# Designing a minibinder around a methionine on an OmpR/PhoB-type domain

A methionine sits on a helix of this target, with small alanines to one side and arginines and a glutamine to the other. The target is an OmpR/PhoB-type domain-containing protein from Burkholderiales, and its partner here was a helical minibinder of 63 residues.

Target sequence: MYSFSSPRHTFDNSTMPGLAPAGSRADEPATEAVPECVAPLRFGRCEVRIASREVLVDGLPRALQPRPFDLLVYLIESRDRVRTTDELLDQIWRHEIVQPGSLAAAVMRIRQAVCDGSPGIGQVIRTYPRVGYRFVAVLDGDGPR

Starting binder: SEFEELIRYFREEFDDEEIYRRFLAFVEENAGRGRSANEILSSFLDEFDEENARYARRRLRAA

Modelled complex:
């Protein structure tokens, strides 16, 4: 049996190549369409479709501007730790010089899109004052361990 | 009220006193005109994003 997925899982505790190397055992339903990261990110009542840049809540589309959308995806993908304000500005606002509060404003737009219409308090994106932000919702398929 | 919750939320998320005072004035001007707290916040953020774009462009040109 040959694994053709990402081969370089250098320090996997399991030495079983048959175990999906990217931990993608269930992220590939029997879809033969586009193989890139097409699996939607789901948490609570929300679904984030990266390829089409869509956010849905209870199946209904929610508007989210491009920069906040990129921020949301980045926070989900880096959810293992708090991301500092400087890291987020460098990653999402790259070569731009932005006024103070630009990151907070983008986070507020994310919360408007993914929360139940109430101003968010940290149910999805948690604020760590003077440090940064972290995605704290439970992502479907993440396994709560 | 929903506006009081919005103001508290904004205060906790922004630590810039000038931006906070602008937000308070914006809420006072726009509350009670048939706009929800979310609509008010969205409108304020739209204004903020436009300023952000002008700010970045100005800094790139360097005086």
């Amino acid at each position: 049996m040959y694994s053709f997925s990402s081969p370089r899982h250098t320090f996997d505790n399991s030495t079983m190549p048959g175990l999906a190397p990217a931990g993608s055992r269930a992220d590939e339903p029997a879809t033969e369409a586009v193989p890139e990261c097409v699996a939607p990110l789901r948490f609570g009542r929300c679904e984030v479709r990266i390829a089409s840049r869509e956010v849905l809540v209870d199946g209904l589309p929610r508007a989210l501007q491009p920069r906040p959308f990129d921020l949301l995806v980045y926070l989900i993908e880096s959810r293992d730790r708090v991301r500092t304000t400087d890291e987020l500005l460098d990653q999402i606002w790259r070569h731009e010089i932005v006024q103070p509060g630009s990151l907070a404003a983008a986070v507020m737009r994310i919360r408007q899109a993914v929360c139940d219409g109430s101003p968010g308090i940290g149910q999805v994106i948690r604020t760590y004052p003077r440090v940064g932000y972290r995605f704290v919702a439970v992502l479907d398929g993440d396994g709560p361990r | 009220s929903e506006f009081e919750e919005l103001i508290r939320y904004f205060r906790e998320e922004f630590d810039d006193e000038e931006i906070y005072r602008r937000f308070l004035a914006f809420v006072e001007e726009n509350a009670g005109r048939g706009r929800s707290a979310n609509e008010i916040l969205s409108s304020f953020l739209d204004e903020f994003d436009e300023e952000n774009a002008r700010y970045a462009r100005r800094r790139l040109r360097a005086a």

All structures were models, and every effect on binding was predicted from them rather than measured. Each step was compared with the working design, the best up to that point. Swaps were always in the binder, and residues numbered above 63 belong to the target.

## The face around Met108

The first step combined Phe10Tyr and Tyr55Ala. Phe10 had rested on the target's Met108, and Tyr55 on its Ile97, Val98 and Gln99. The variant was expected to bind more weakly. Tyr10 reached Arg111 as well as Met108, Ala55 only grazed Gln99, and the binder shifted. Either the added hydroxyl or the lost ring could have been responsible.

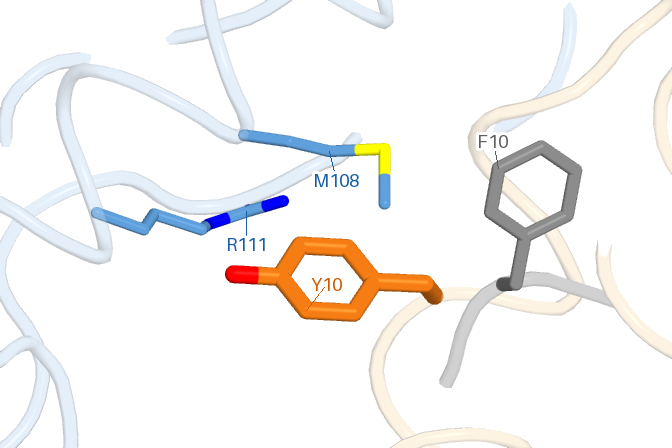
Phe10Tyr beside Met108 and Arg111, with the old side chain gray, the new one orange and target residues blue. Dashes in these pictures mark polar contacts in a single prediction; only those that persist from model to model count as bonds in the text.

Next came Glu13Asp alone. Glu13 had formed a salt bridge with Arg111, hydrogen-bonded to Thr127 and packed against Thr127 and Met108. Predicted affinity was lower. Aspartate kept the polar links but lost the packing, and the binder's Tyr9 lost its hold on Met108 and its hydrogen bond to Arg111. Glutamate's extra methylene therefore seemed to matter.

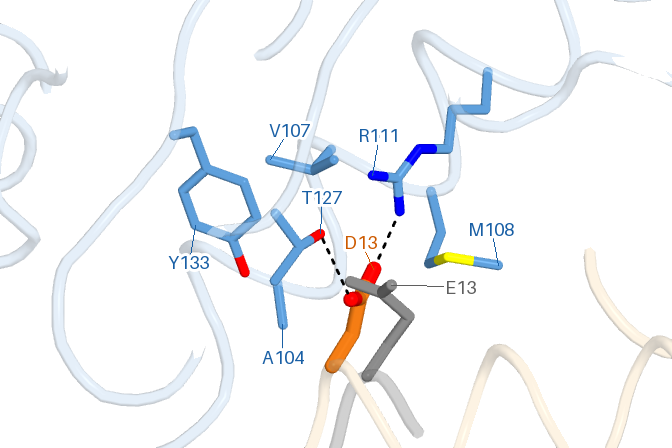
Glu13Asp among Met108, Arg111 and Thr127.

Tyr9Ser was then paired with Leu41Phe. Tyr9 had lain against Met108, Arg111, Pro119 and Gly120, hydrogen-bonding to the arginine, while Leu41 touched Gln112. Predicted binding fell sharply. No reliable pose emerged, perhaps because serine left a gap or phenylalanine crowded the helix.

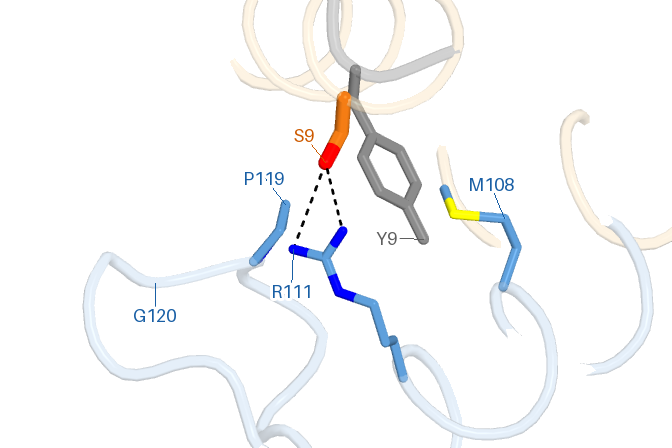
Tyr9Ser near Met108, Arg111, Pro119 and Gly120.

Glu13Asp returned with Ser42Ala and Glu51Ala. Besides the Arg111 and Thr127 partner at 13, this changed a serine hydrogen-bonded to Gln112 and a glutamate skimming Gln99. The modelled affinity slipped. Asp13 touched Met108 this time but again lost its packing on Thr127, and Ala42 had no hydroxyl to offer Gln112.

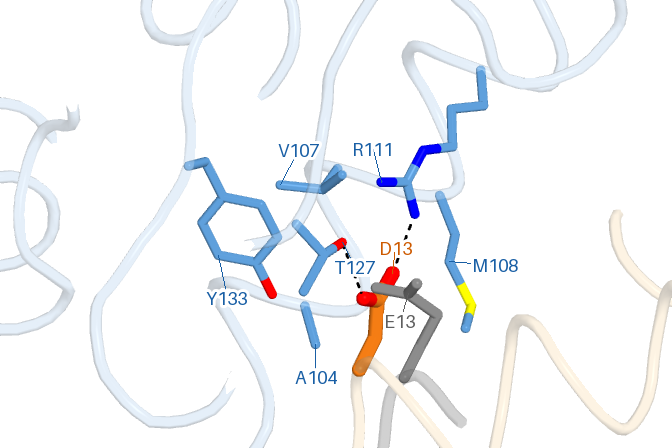
Glu13Asp with Met108, Arg111, Thr127 and Tyr133.

## The Arg109 and Gln112 side

The fifth step made Asp15Met, Leu45Glu and Glu51Arg. Leu45 had nestled against Ala105, Met108 and Arg109, whereas Asp15 and Glu51 only brushed Arg130 and Gln99, respectively. The binder was expected to hold far less tightly. It could not be placed with confidence, and I suspect the charge introduced into Leu45's largely nonpolar seat.

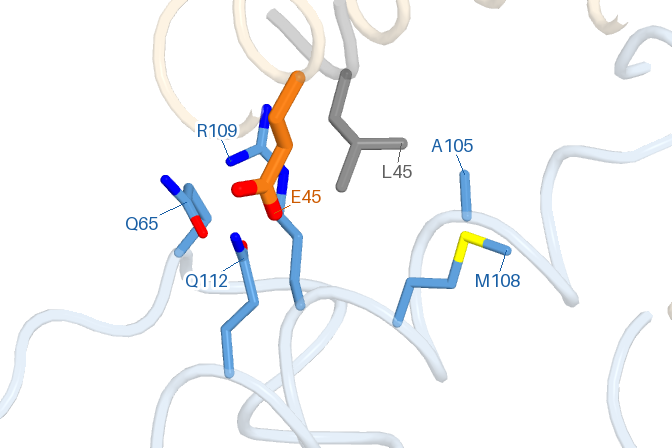
Leu45Glu near Ala105, Met108 and Arg109, with the variant laid onto the earlier pose.

Asp49Glu lengthened an acid that formed a salt bridge with Arg109. Predicted binding went up. The bridge survived, and the binder's Asn38 gained a hydrogen bond to Gln112, though Leu45's backbone lost one to Arg109. The longer side chain may have met the arginine more comfortably. This became the working design.

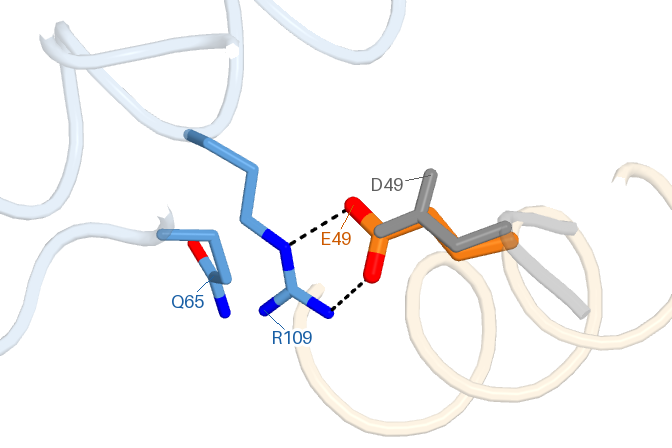
Asp49Glu beside Gln65 and Arg109.

Asp16Glu, Asn38Ile and Leu41Val followed. Asp16 had hardly reached Pro100, but Asn38 hydrogen-bonded to Gln112 and Leu41 leaned on it. One would expect this variant to bind much more weakly. The model gave no dependable pose. Isoleucine cannot replace an amide's hydrogen bonding, and both β-branched residues favor helices less than leucine, so several causes were possible.

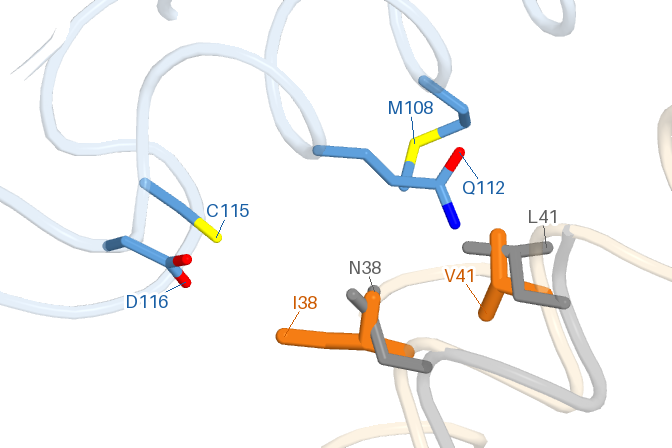
Asn38Ile and Leu41Val near Met108 and Gln112.

## The Ala104 patch and its neighbors

Step eight brought Phe14Leu, Leu24Arg and Ser43Ala. Phe14 had covered Gly101, Ala104, Ala105 and Met108, while the other two had no lasting contact with the target. With these in the sequence, predicted affinity was higher. Leu14 touched only Gly101 and Ala104, and positions 24 and 43 still stood clear, so the contacts did not explain the gain. Alanine may have steadied its helix. All three were carried forward.

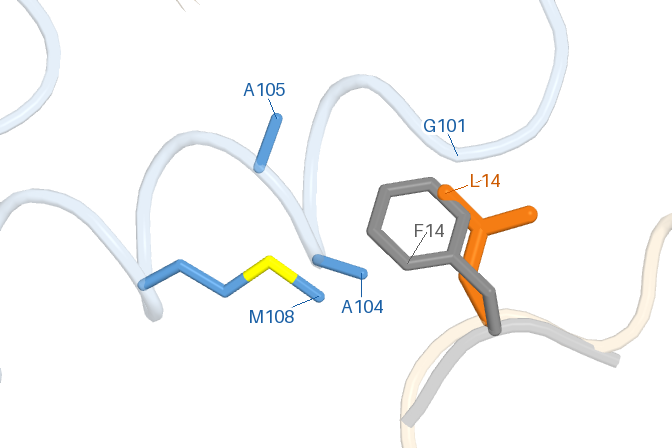
Phe14Leu over Gly101, Ala104, Ala105 and Met108.

Phe10Tyr was tried with Asp46Glu and Glu51Ala. Phe10 had packed on Met108, Asp46 had paired with Arg109, and Glu51 lay at the fringe near Gln99. Computed binding went down steeply. Tyr10 stayed on Met108, but the binder moved, Glu46 lost the salt bridge, and Tyr9 lost its Met108 packing and Arg111 hydrogen bond. The lengthening that suited position 49 did not appear to suit 46.

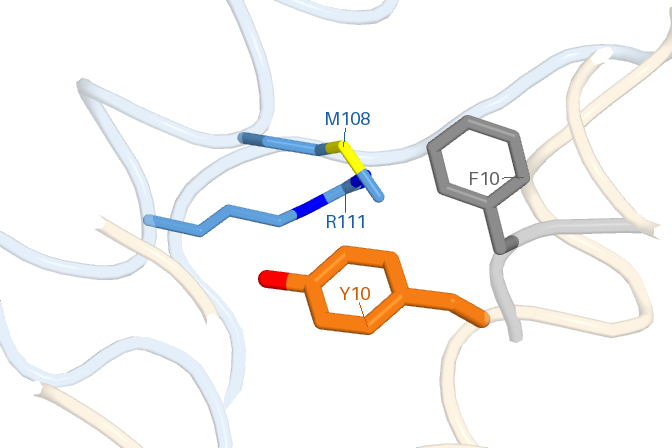
Phe10Tyr next to Met108 and Arg111.

Then came Leu14Met, Asp15Glu and Asn52Gln. Leu14 had sat on Gly101 and Ala104, Asp15 had grazed Arg130, and Asn52 had hydrogen-bonded to Gln99 and Ser102. The modelled affinity climbed. Met14 added contact with Met108, Glu15 remained peripheral, and Gln52 kept bonds to Ser102 and the Gln99 backbone. Flexible methionine plausibly fitted this shallow patch well, although its share was not isolated. The working design took all three.

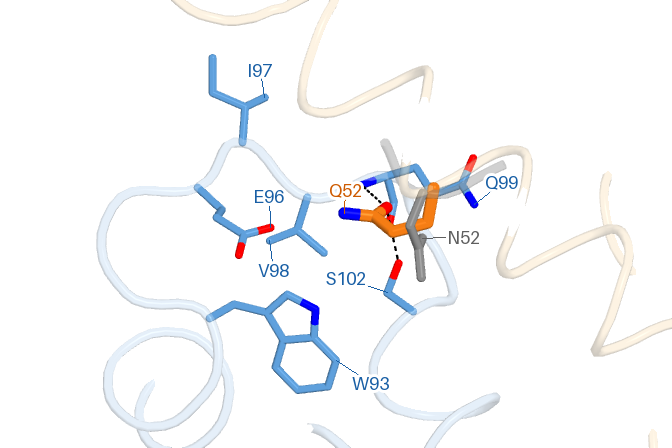
Asn52Gln near Gln99 and Ser102, with the old binder laid onto the new pose.

## Arg111 and the Ile97 loop

Glu13Asn and Arg59Glu changed the acid facing Arg111 and Thr127 and an arginine lying on Ile97. The binder was expected to bind far less tightly. Asn13 hydrogen-bonded to both partners but could form no salt bridge, and Tyr9's bond to Arg111 vanished. Since Glu59 still packed on Ile97, the lost charge at 13 was the likelier cause.

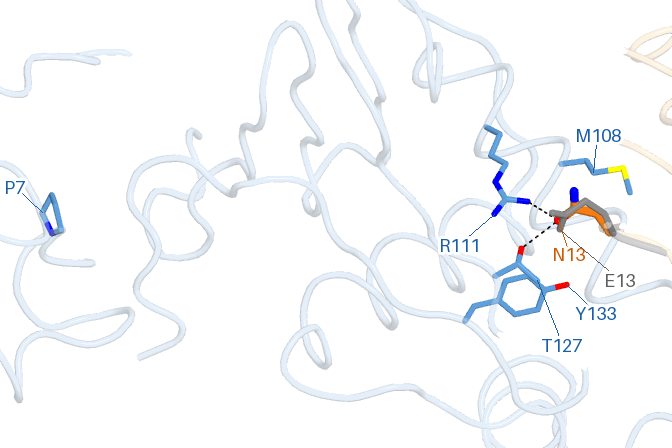
Glu13Asn among Met108, Arg111 and Thr127.

Step twelve joined Asp16Asn, at the edge near Pro100, with Tyr55Arg, which replaced the ring lying along Ile97, Val98 and Gln99. Predicted binding rose. Yet Asn16 remained marginal, Arg55 scarcely reached Gln99, and the binder's Phe48 and Gln52 each gave up contact with that loop. The contacts offered no explanation, though both swaps made an acidic binder less negative, which might have helped. Both were kept.

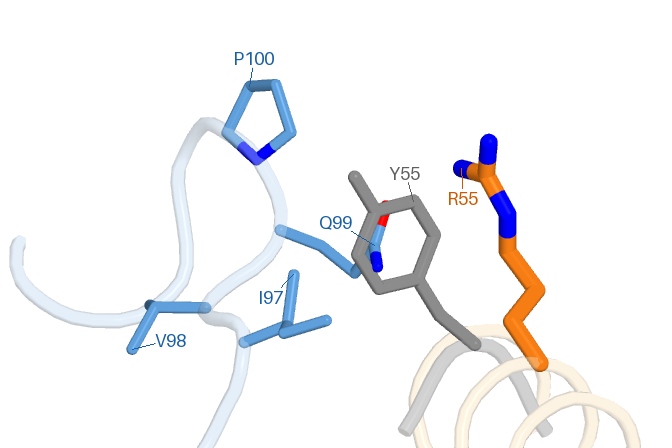
Tyr55Arg beside Ile97, Val98, Gln99 and Pro100.

## Along the target helix from Gly101 to Arg111

Phe10Tyr, Met14Ile and Asp46Glu came next. Phe10 and Met14 had shared Met108, Met14 also covered Gly101 and Ala104, and Asp46 paired with Arg109. One would expect weaker binding from this variant. Ile14 retained only Met108, Glu46 again lost the salt bridge, and Tyr9 moved toward Asp116. The pose shifted, as in every variant carrying Tyr10, which cast suspicion on that hydroxyl without proving the case.

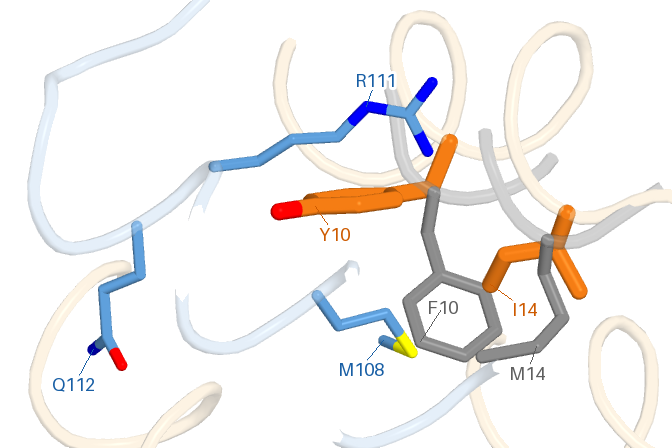
Met14Ile and Phe10Tyr near Met108 and Arg111, with the old binder laid onto the new pose.

Phe48Leu shrank a side chain that rested on Gly101 and Ala105. Predicted affinity was essentially unchanged. Leu48 made no persistent contact, suggesting that the ring had contributed little. The working design kept Phe48.

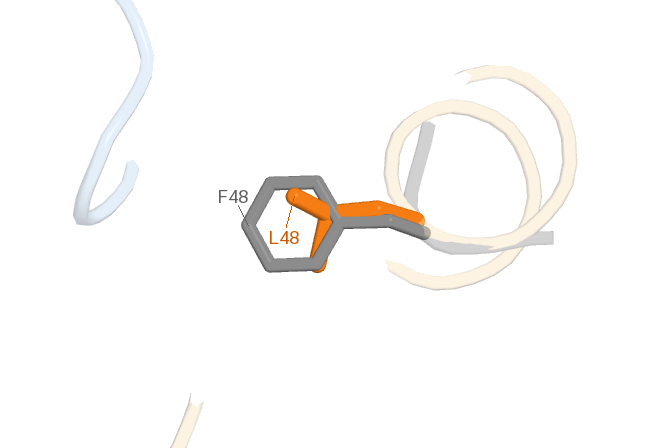
Phe48Leu, with the old binder laid onto the new pose and no target residue close enough to draw.

Glu13Leu, Glu15Phe and Asp46Leu replaced the partners of Arg111 and Arg109, along with a glutamate that skirted Pro129 and Arg130. Computed binding dropped heavily. In a shifted pose, Leu13 packed on Met108 and Tyr133, Phe15 found Ala104, and Leu46 hardly met Arg109. The new nonpolar contacts apparently could not repay the lost salt bridges.

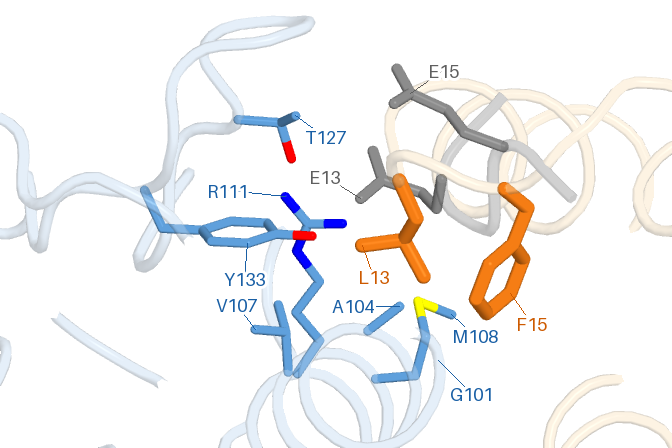
Glu13Leu and Glu15Phe near Ala104, Met108, Arg111 and Tyr133.

Phe48Met revisited the ring over Gly101 and Ala105. The modelled affinity was about preserved. Met48 kept Gly101, and the binder's Arg55 gained packing and a hydrogen bond with Gln99. Position 48 again looked tolerant, and the swap was not adopted.

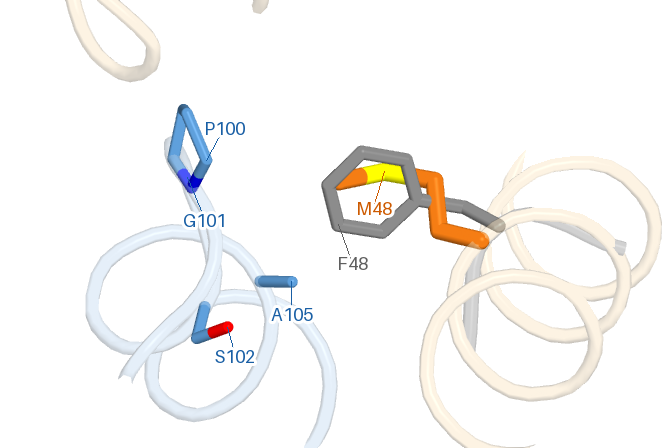
Phe48Met beside Gly101 and Ala105.

Glu13Asp and Leu45Asp altered the glutamate at Arg111 and Thr127 and the leucine seated on Ala105, Met108 and Arg109. The binder was expected to bind much less tightly. No trustworthy pose was found. Asp13 alone had done less harm earlier, so an acid at 45 was again the main suspect.

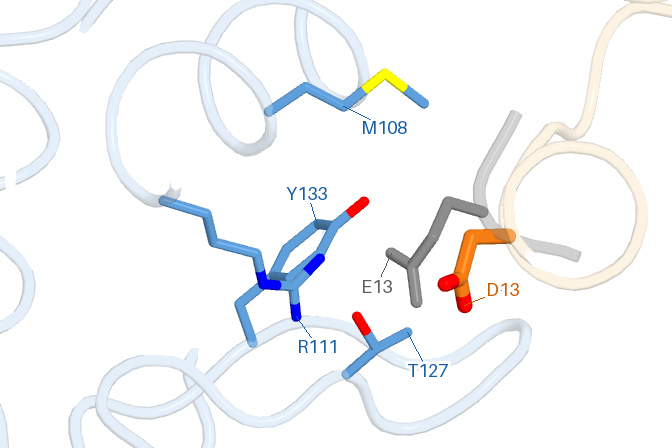
Glu13Asp near Met108, Arg111 and Thr127, with the variant laid onto the earlier pose.

## What the target wants

The best design came from step twelve and carried Phe14Met, Asp15Glu, Asp16Asn, Leu24Arg, Ser43Ala, Asp49Glu, Asn52Gln and Tyr55Arg. It was predicted to bind far better than the starting binder, with a confidently modelled interface.

Final binder: SEFEELIRYFREEMENEEIYRRFRAFVEENAGRGRSANEILSAFLDEFEEEQARRARRRLRAA

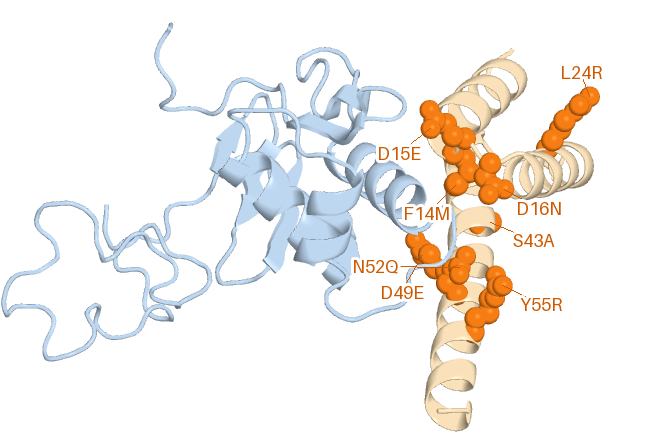
The final complex, with the target pale blue, the binder pale orange and side chains changed from the start as orange spheres.

The predictions favored a nonpolar cover for the target's Met108, supplied by the binder's Tyr9, Phe10, Met14 and Leu45, with acids meeting the arginines beside it. Length mattered as well as charge: Glu13 suited Arg111 and Thr127, while Asp46 and Glu49 suited Arg109. Polar Asn38 and Ser42 hydrogen-bonded to Gln112. Toward the Ile97 and Gln99 loop the demands seemed looser, since position 48 accepted leucine or methionine and 55 needed no aromatic ring.

The predictions argued against shortening or neutralizing Glu13. More tentatively, because these swaps always came with others, they disfavored an acid at 45, tyrosine at 10, replacing Asp46, shrinking Tyr9 and disturbing Asn38 or Leu41.